Substitutions in an antibody Fv against an HMA domain-containing protein

The target was an HMA domain-containing protein from Rhodothermales: MDTQTPDTLRFGIEGMTCGGCVASATRALERTPGVTVEQLTLDGPAIVRLADGADQNTVRGAVEGAGFQAVFDAE

The starting Fv, with heavy and light chains each numbered sequentially, was: VH: EVQLVESGGGLVQPGRSLKLSCLASGSTSRIGSMKWIRQAPGKGLEWVASINSDGSKTYYADTVKGRFTISRDNARNTLYLQMTSLRSEDTALYYCAAKVFSRFEGSKEFWGPGTVVTVSS VL: EIVLTQSPTTMAASPGEKVTLNCLASSSVDIITWYQQKSGASPKLWIYGTSNLASGVPNRFSGSGSGTSYSLAISSMEAEDVATYYCLHIGQNNQQTFGAGTKLELK

The predicted pose of the binder on its target:
Amino acid sequence: MDTQTPDTLRFGIEGMTCGGCVASATRALERTPGVTVEQLTLDGPAIVRLADGADQNTVRGAVEGAGFQAVFDAE
Amino acid sequence: EVQLVESGGGLVQPGRSLKLSCLASGSTSRIGSMKWIRQAPGKGLEWVASINSDGSKTYYADTVKGRFTISRDNARNTLYLQMTSLRSEDTALYYCAAKVFSRFEGSKEFWGPGTVVTVSS
Amino acid sequence: EIVLTQSPTTMAASPGEKVTLNCLASSSVDIITWYQQKSGASPKLWIYGTSNLASGVPNRFSGSGSGTSYSLAISSMEAEDVATYYCLHIGQNNQQTFGAGTKLELK
Repeated sequence: MDTQTPDTLRFGIEGMTCGGCVASATRALERTPGVTVEQLTLDGPAIVRLADGADQNTVRGAVEGAGFQAVFDAE
Repeated sequence: EVQLVESGGGLVQPGRSLKLSCLASGSTSRIGSMKWIRQAPGKGLEWVASINSDGSKTYYADTVKGRFTISRDNARNTLYLQMTSLRSEDTALYYCAAKVFSRFEGSKEFWGPGTVVTVSS
Repeated sequence: EIVLTQSPTTMAASPGEKVTLNCLASSSVDIITWYQQKSGASPKLWIYGTSNLASGVPNRFSGSGSGTSYSLAISSMEAEDVATYYCLHIGQNNQQTFGAGTKLELK
């Protein structure tokens, strides 16, 4: 059974339909305590580092607050 | 691993309708957005339509807008393309593609073998 | 609307040669996606985010570019690299535009 490292989360973002959407999602995630963006592209996975008690729900909240949808692997 | 199999293609006259299906099997709980891409004989790839993971957002190429409807039934793991007012220019092999997420690997993209639609009088 | 112009239309390379395939956008874009399609097969995601190799893609492949000019390179051509390569842009309102493709052949 493969597990994600405790401080990295890989997920998808849907609804990014404009040229500035990657920047908007990145800003929303970077403003979120305990969340650092490692990778975010329209055509690939989003990758963030988590610290200070941030978790999947924290990331979902940031992404949805920016107007997009976060999609996670089912646990 | 996800396998995609398209069906519903065939020979139809211009102006008629056809509904394509794409059945997903395997690790289907990880399927995110899905799309239809077509390829006319001897030609390149053309995006047709996309749909997000819960089906709430749909997007269409200008060439099919108003004539085609993409939808999905997640309980049946099936993607659909309802095509109406078909034209000879719609003749192509229609591929279904799905983005699949893993928290360990990020995302992968799977494609079916396609289903042939021929619009000819 | 963004138009992607791929050049050359067809290219032949000998084993071991460096190959560069070009994708020119009609106006500035942030990223380009690349697909590989072998004859008789479905396309495969090859490069995403301009420069990230998809899973299973050999390290001899690379992607680069910015603004309007993007490329896919193969540092040393192999027989298995024979395919047609398409660039793709995903733009406003999820509009997706493919280039016409470059057919890469073995010389």

All structures and binding outcomes here were predicted by computation, and none was measured.

The first mutant changed F to N at heavy position 104 and E to D at heavy position 105, both in CDR-H3. The phenylalanine had rested against target D2, while the glutamate only grazed target R10. The predicted complex was likely no different in tightness from the starting design, which remained the reference. Both new residues just brushed target R10, so the lost contact may have contributed little.

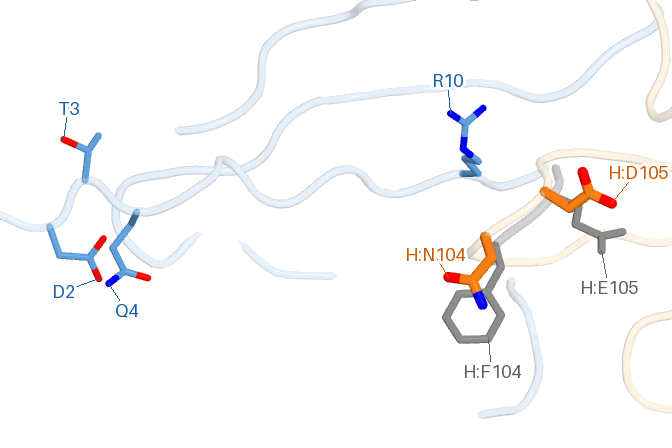
Heavy F to N at 104 and E to D at 105, with old side chains gray, new ones orange, and target D2, T3, Q4 and R10 blue. The close-ups each come from a single predicted structure, whose polar contacts are dashed; the description keeps to bonds found in a majority of the models.

The second mutant changed S to G at heavy position 29 in CDR-H1 and Q to D at light position 92 in CDR-L3. The serine had scarcely reached target A74, and the glutamine lay against target C18. Per the model, binding moved sharply upward, and this became the reference. Heavy G29 grazed target D73, and light D92 skimmed target T17, C18 and G19. Heavy R30 traded its salt bridge with target D73 for packing against target F72 and a hydrogen bond to that residue's backbone. Light Y48 gained a hydrogen bond to target Q39. Glycine's flexibility may have let the neighboring arginine settle differently, but neither substitution was tested alone.

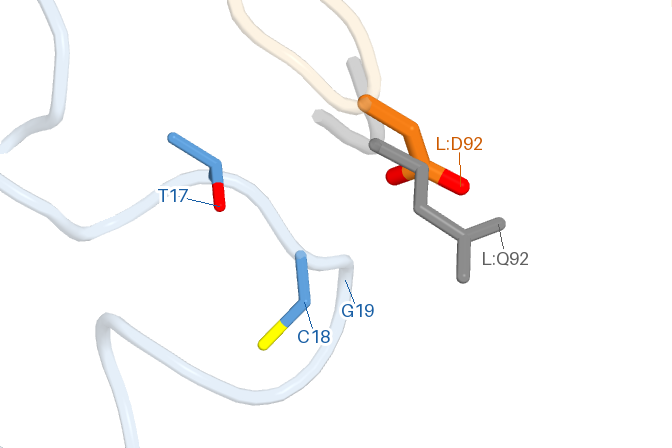
Light Q to D at 92, with target T17, C18 and G19.

Next came E to W at heavy position 105, where the glutamate still grazed target R10. So edited, the binder was expected to bind more strongly, and it became the reference. The tryptophan also made only faint contact, but heavy R103 gained a backbone hydrogen bond to target R10 and left target E75. The benefit may have been indirect, with the bulky ring adjusting CDR-H3.

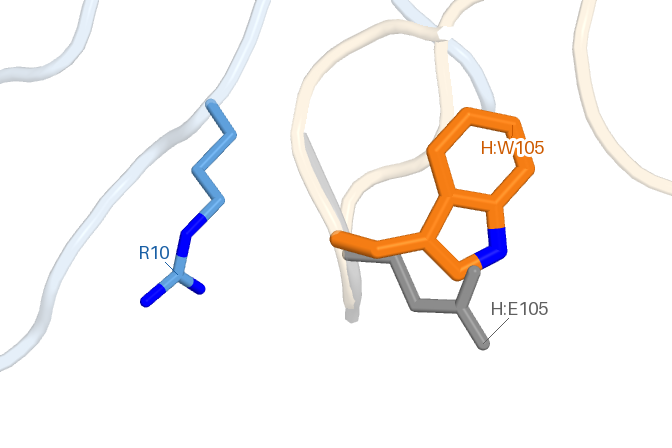
Heavy E to W at 105, with target R10.

The fourth mutant changed F to W at heavy position 104, which by now only brushed target R10. The modelled complex was about as tight as the reference, and the substitution was not kept. The larger ring stayed just as peripheral, which probably explained the indifference.

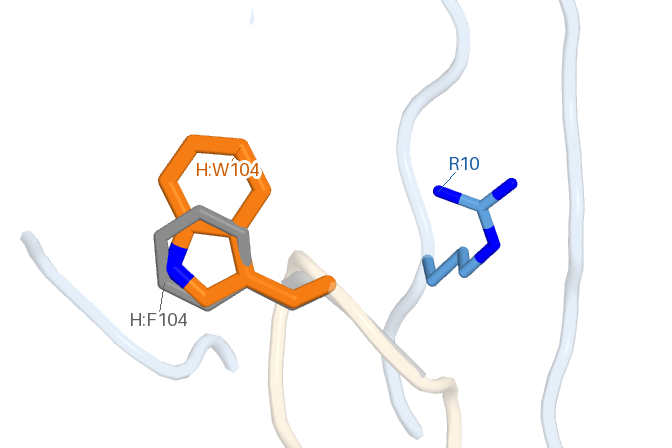
Heavy F to W at 104, with target R10.

The fifth changed G to S at heavy position 106 in CDR-H3, where glycine lightly touched target R10 and P45. Predicted binding moved downward from the reference. The binder shifted on the target, leaving the serine at the edge of target D43, G44 and P45. Heavy R30 lost target V71 and F72 and regained its salt bridge with target D73. Glycine may have allowed a loop shape that even a small side chain disturbed.

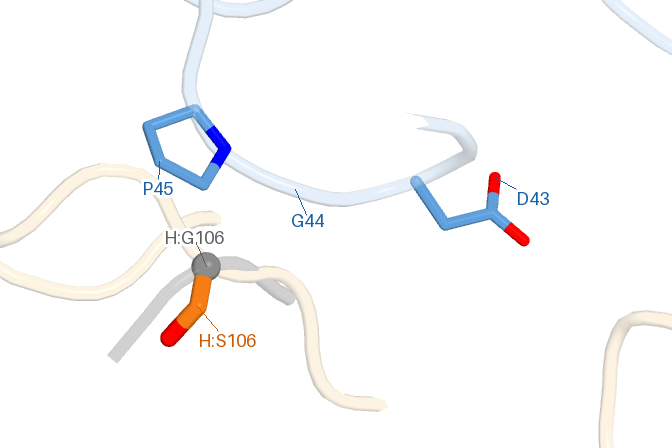
Heavy G to S at 106, with target D43, G44 and P45 and the old binder laid onto the new pose.

The sixth paired Y to P at heavy position 59 in CDR-H2 with R to M at heavy position 103 in CDR-H3. The tyrosine had leaned on target T17, and the arginine's backbone hydrogen-bonded to target R10 and D73. This binder was predicted to bind far less strongly than the reference. Proline made no lasting contact, and methionine kept only the bond to target D73. Losing the ring, constraining the backbone or removing the positive charge could each have contributed.

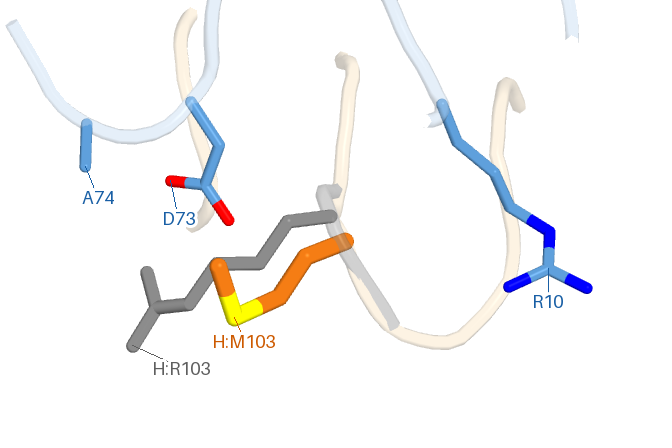
Heavy R to M at 103, with target R10, D73 and A74.

The seventh changed F to H at heavy position 104 and D to R at light position 92. The phenylalanine had grazed target R10, while the aspartate by now sat against target C18 and hydrogen-bonded to the backbone of target G19. The computed complex was likely looser than the reference. Histidine skimmed target T3, Q4 and R10, and arginine hardly reached target T17. A long, positive side chain probably could not replace a short hydrogen-bond acceptor, although the histidine's share was unknown.

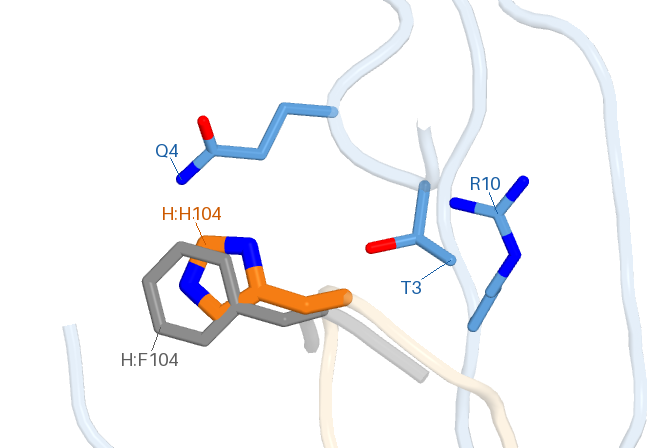
Heavy F to H at 104, with target T3, Q4 and R10.

The eighth combined K to F at heavy position 99 in CDR-H3 with N to T at light position 93 in CDR-L3. The lysine had hydrogen-bonded to the backbone of target D43, and the asparagine shared a backbone-to-backbone bond with target T17. Per the model, binding fell far below the reference. Phenylalanine pressed against target G44 and P45, threonine only brushed target T17, and both bonds disappeared. Added packing apparently did not compensate for these polar contacts.

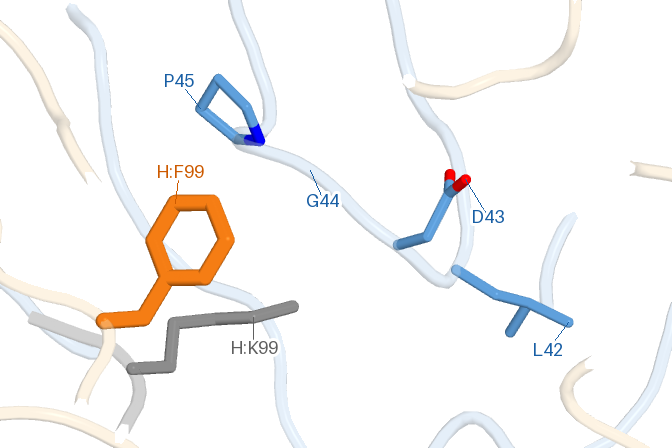
Heavy K to F at 99, with target L42, D43, G44 and P45.

The ninth changed S to T at heavy position 53 in CDR-H2 and repeated G to S at heavy position 106. Heavy S53 had hydrogen-bonded to target E14 through both backbone and side chain, and the glycine grazed target R10 and P45. The mutant was expected to bind less strongly than the reference. The pose shifted, with threonine bonding to target Q69 and touching target V71, and the new serine skimming target D43 through P45. Heavy R30 again lost target V71 and F72. Because the substitution at 106 had done much the same alone, the threonine could not be blamed.

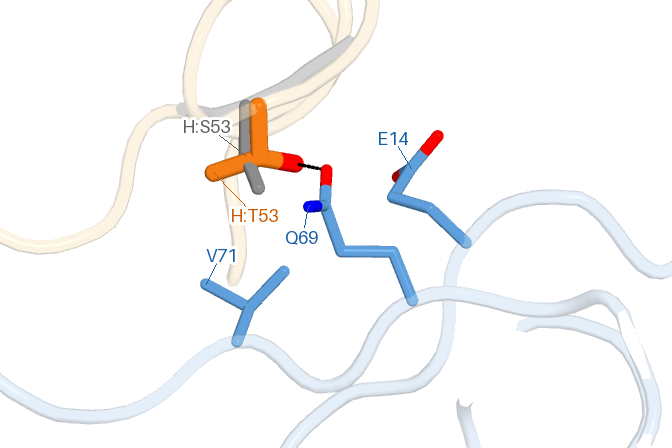
Heavy S to T at 53, with target E14, Q69 and V71 and the old binder laid onto the new pose.

The tenth changed S to M at heavy position 33 in CDR-H1 and N to A at light position 94 in CDR-L3. In the reference, these residues faintly touched target E14 and T17, respectively. The predicted complex was likely tighter, and it became the reference. The methionine's backbone hydrogen-bonded to target E14, the alanine remained peripheral, and heavy D54 gained a hydrogen bond to target Q69. This suggested better seating of the loops, though the credit could not be divided.

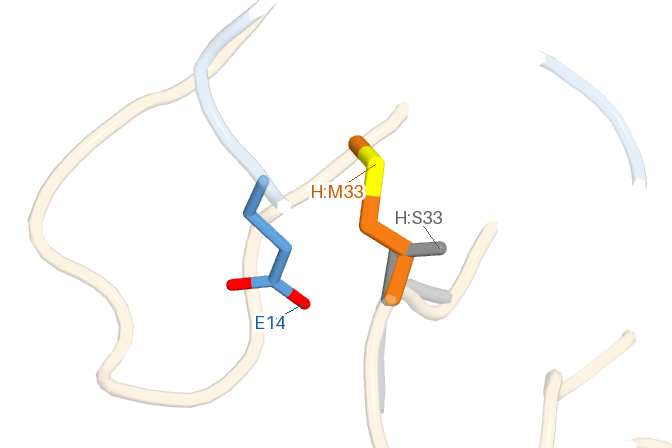
Heavy S to M at 33, with target E14.

The eleventh changed Y to K at light position 48. This framework tyrosine had covered target D43, G44 and P45 and hydrogen-bonded to target Q39. Modelled binding moved steeply downward from the reference. Lysine formed a salt bridge with target D43, but the binder shifted and heavy K99 lost its bond to that residue's backbone. A complementary charge seemed a poor replacement for a broad ring lying across the loop.

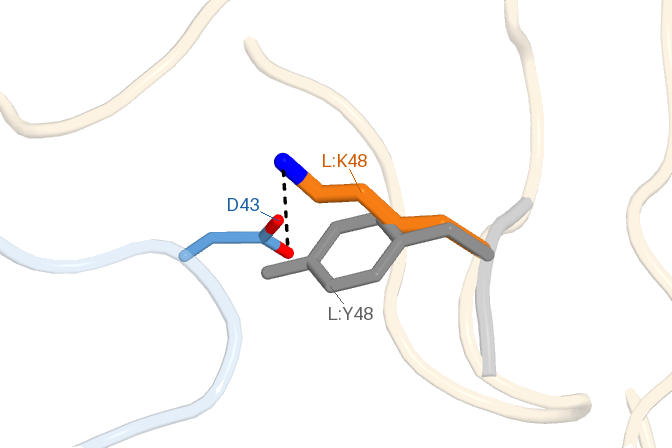
Light Y to K at 48, with target D43 and the old binder laid onto the new pose.

The twelfth changed I to W at light position 32 in CDR-L1, where isoleucine scarcely met target D43. This binder was predicted to bind less strongly than the reference. Tryptophan made the same marginal contact, so the contacts did not explain the loss.

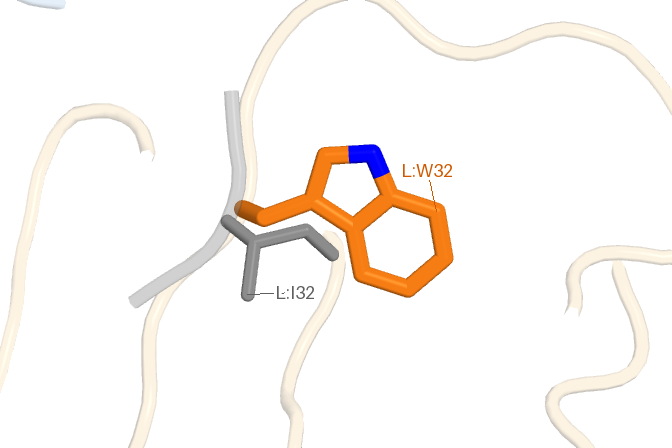
Light I to W at 32, with no target residue close enough to draw.

The thirteenth changed N to F at light position 93, whose backbone bonded to that of target T17. The computed complex was likely no tighter or looser, and the reference stood. Phenylalanine preserved the bond, presumably because a contact between backbones depended little on the side chain, although it had been lost in the double mutant carrying threonine here.

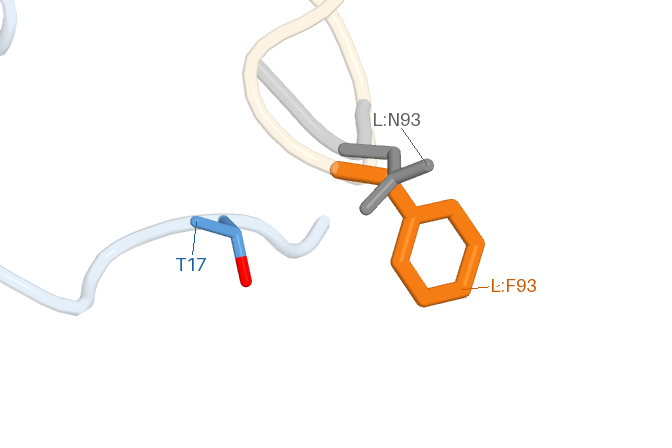
Light N to F at 93, with target T17.

The fourteenth changed R to I at heavy position 103, whose backbone hydrogen-bonded to target D73. Per the model, binding dropped far below the reference. Isoleucine kept that bond and added packing against target Q4 and D73, so the contacts offered no clear cause. Arginine's charge may have suited the acidic target D73 and E75, which would also fit the earlier mutant carrying methionine here.

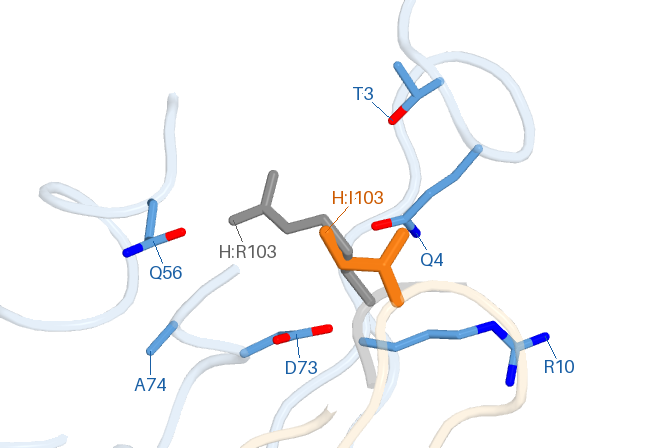
Heavy R to I at 103, with target residues including Q4, R10 and D73.

The fifteenth joined S to Q at heavy position 107 in CDR-H3 with Y to A at light position 48. The serine had rested on target P45, and the tyrosine engaged target Q39 and D43 through P45. The binder was expected to bind far less strongly than the reference. Glutamine lay against target G44 and P45 and bonded to the backbone of target D43, a bond heavy K99 lost. Alanine merely grazed target D43. Given the earlier lysine substitution at light 48, the missing tyrosine was the likelier cause.

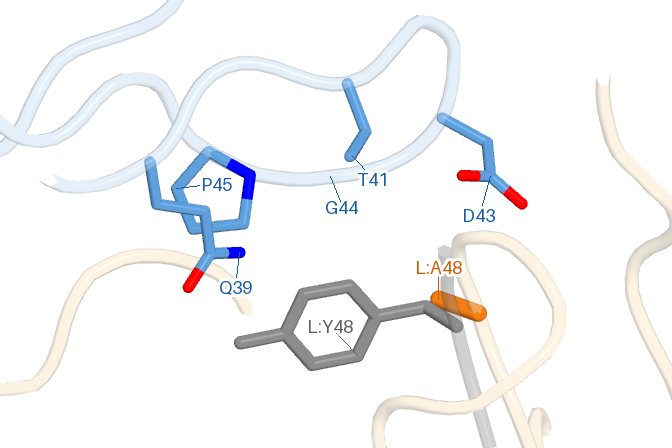
Light Y to A at 48, with target Q39, T41, D43, G44 and P45.

The sixteenth changed S to Q at heavy position 53 and D to G at heavy position 54, both in CDR-H2. The serine had hydrogen-bonded to target E14 and Q69, and the aspartate to target Q69. The predicted complex was likely looser than the reference. Glutamine kept a bond to target Q69 and reached target V71, but held target E14 only through its own backbone, while glycine made no stable contact. The thinner hydrogen-bond network was a plausible cause.

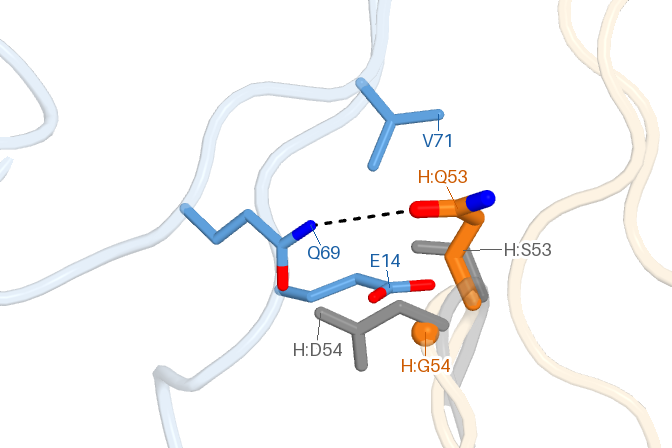
Heavy S to Q at 53 and D to G at 54, with target E14, Q69 and V71.

The best design was the tenth mutant, predicted to bind far better than the start, with a confidently modelled interface. Its heavy chain carried S to G at 29, S to M at 33 and E to W at 105, and its light chain Q to D at 92 and N to A at 94.

Its sequence was: VH: EVQLVESGGGLVQPGRSLKLSCLASGSTGRIGMMKWIRQAPGKGLEWVASINSDGSKTYYADTVKGRFTISRDNARNTLYLQMTSLRSEDTALYYCAAKVFSRFWGSKEFWGPGTVVTVSS VL: EIVLTQSPTTMAASPGEKVTLNCLASSSVDIITWYQQKSGASPKLWIYGTSNLASGVPNRFSGSGSGTSYSLAISSMEAEDVATYYCLHIGDNAQQTFGAGTKLELK

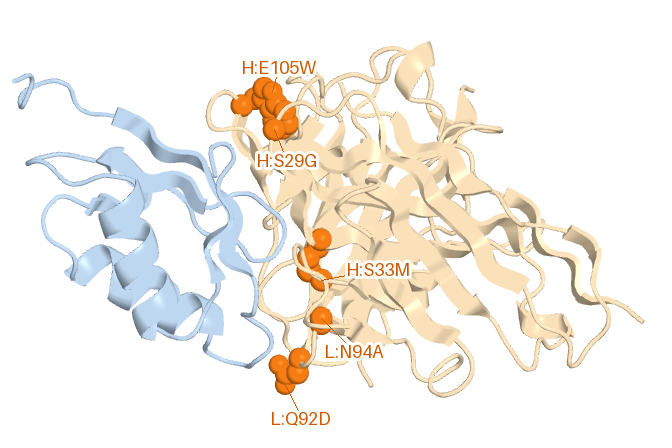
The final complex, with the target pale blue, the binder pale orange, and side chains that differ from the start as orange spheres.

The predictions favored a binder that held the target's L42 to P45 loop with tyrosine at light 48, lysine at heavy 99, threonine at light 33 and hydrophobic residues at light 31 and 90. Along the target's strands, the best design had an aromatic heavy F101, never varied, against target F11, G12 and V71, and short polar residues at heavy 53 and 54 for target E14 and Q69. Arginines at heavy 30 and 103 met the target's acidic C-terminal stretch, while heavy Y59, light D92 and the backbone of light 93 held target T17 to G19. Heavy 104 and light 93 tolerated some change, and tryptophan was favored at heavy 105. The predictions argued against replacing light Y48 or heavy R103, adding a side chain at heavy 106 or bulk at light 32, and trading established hydrogen bonds for extra packing.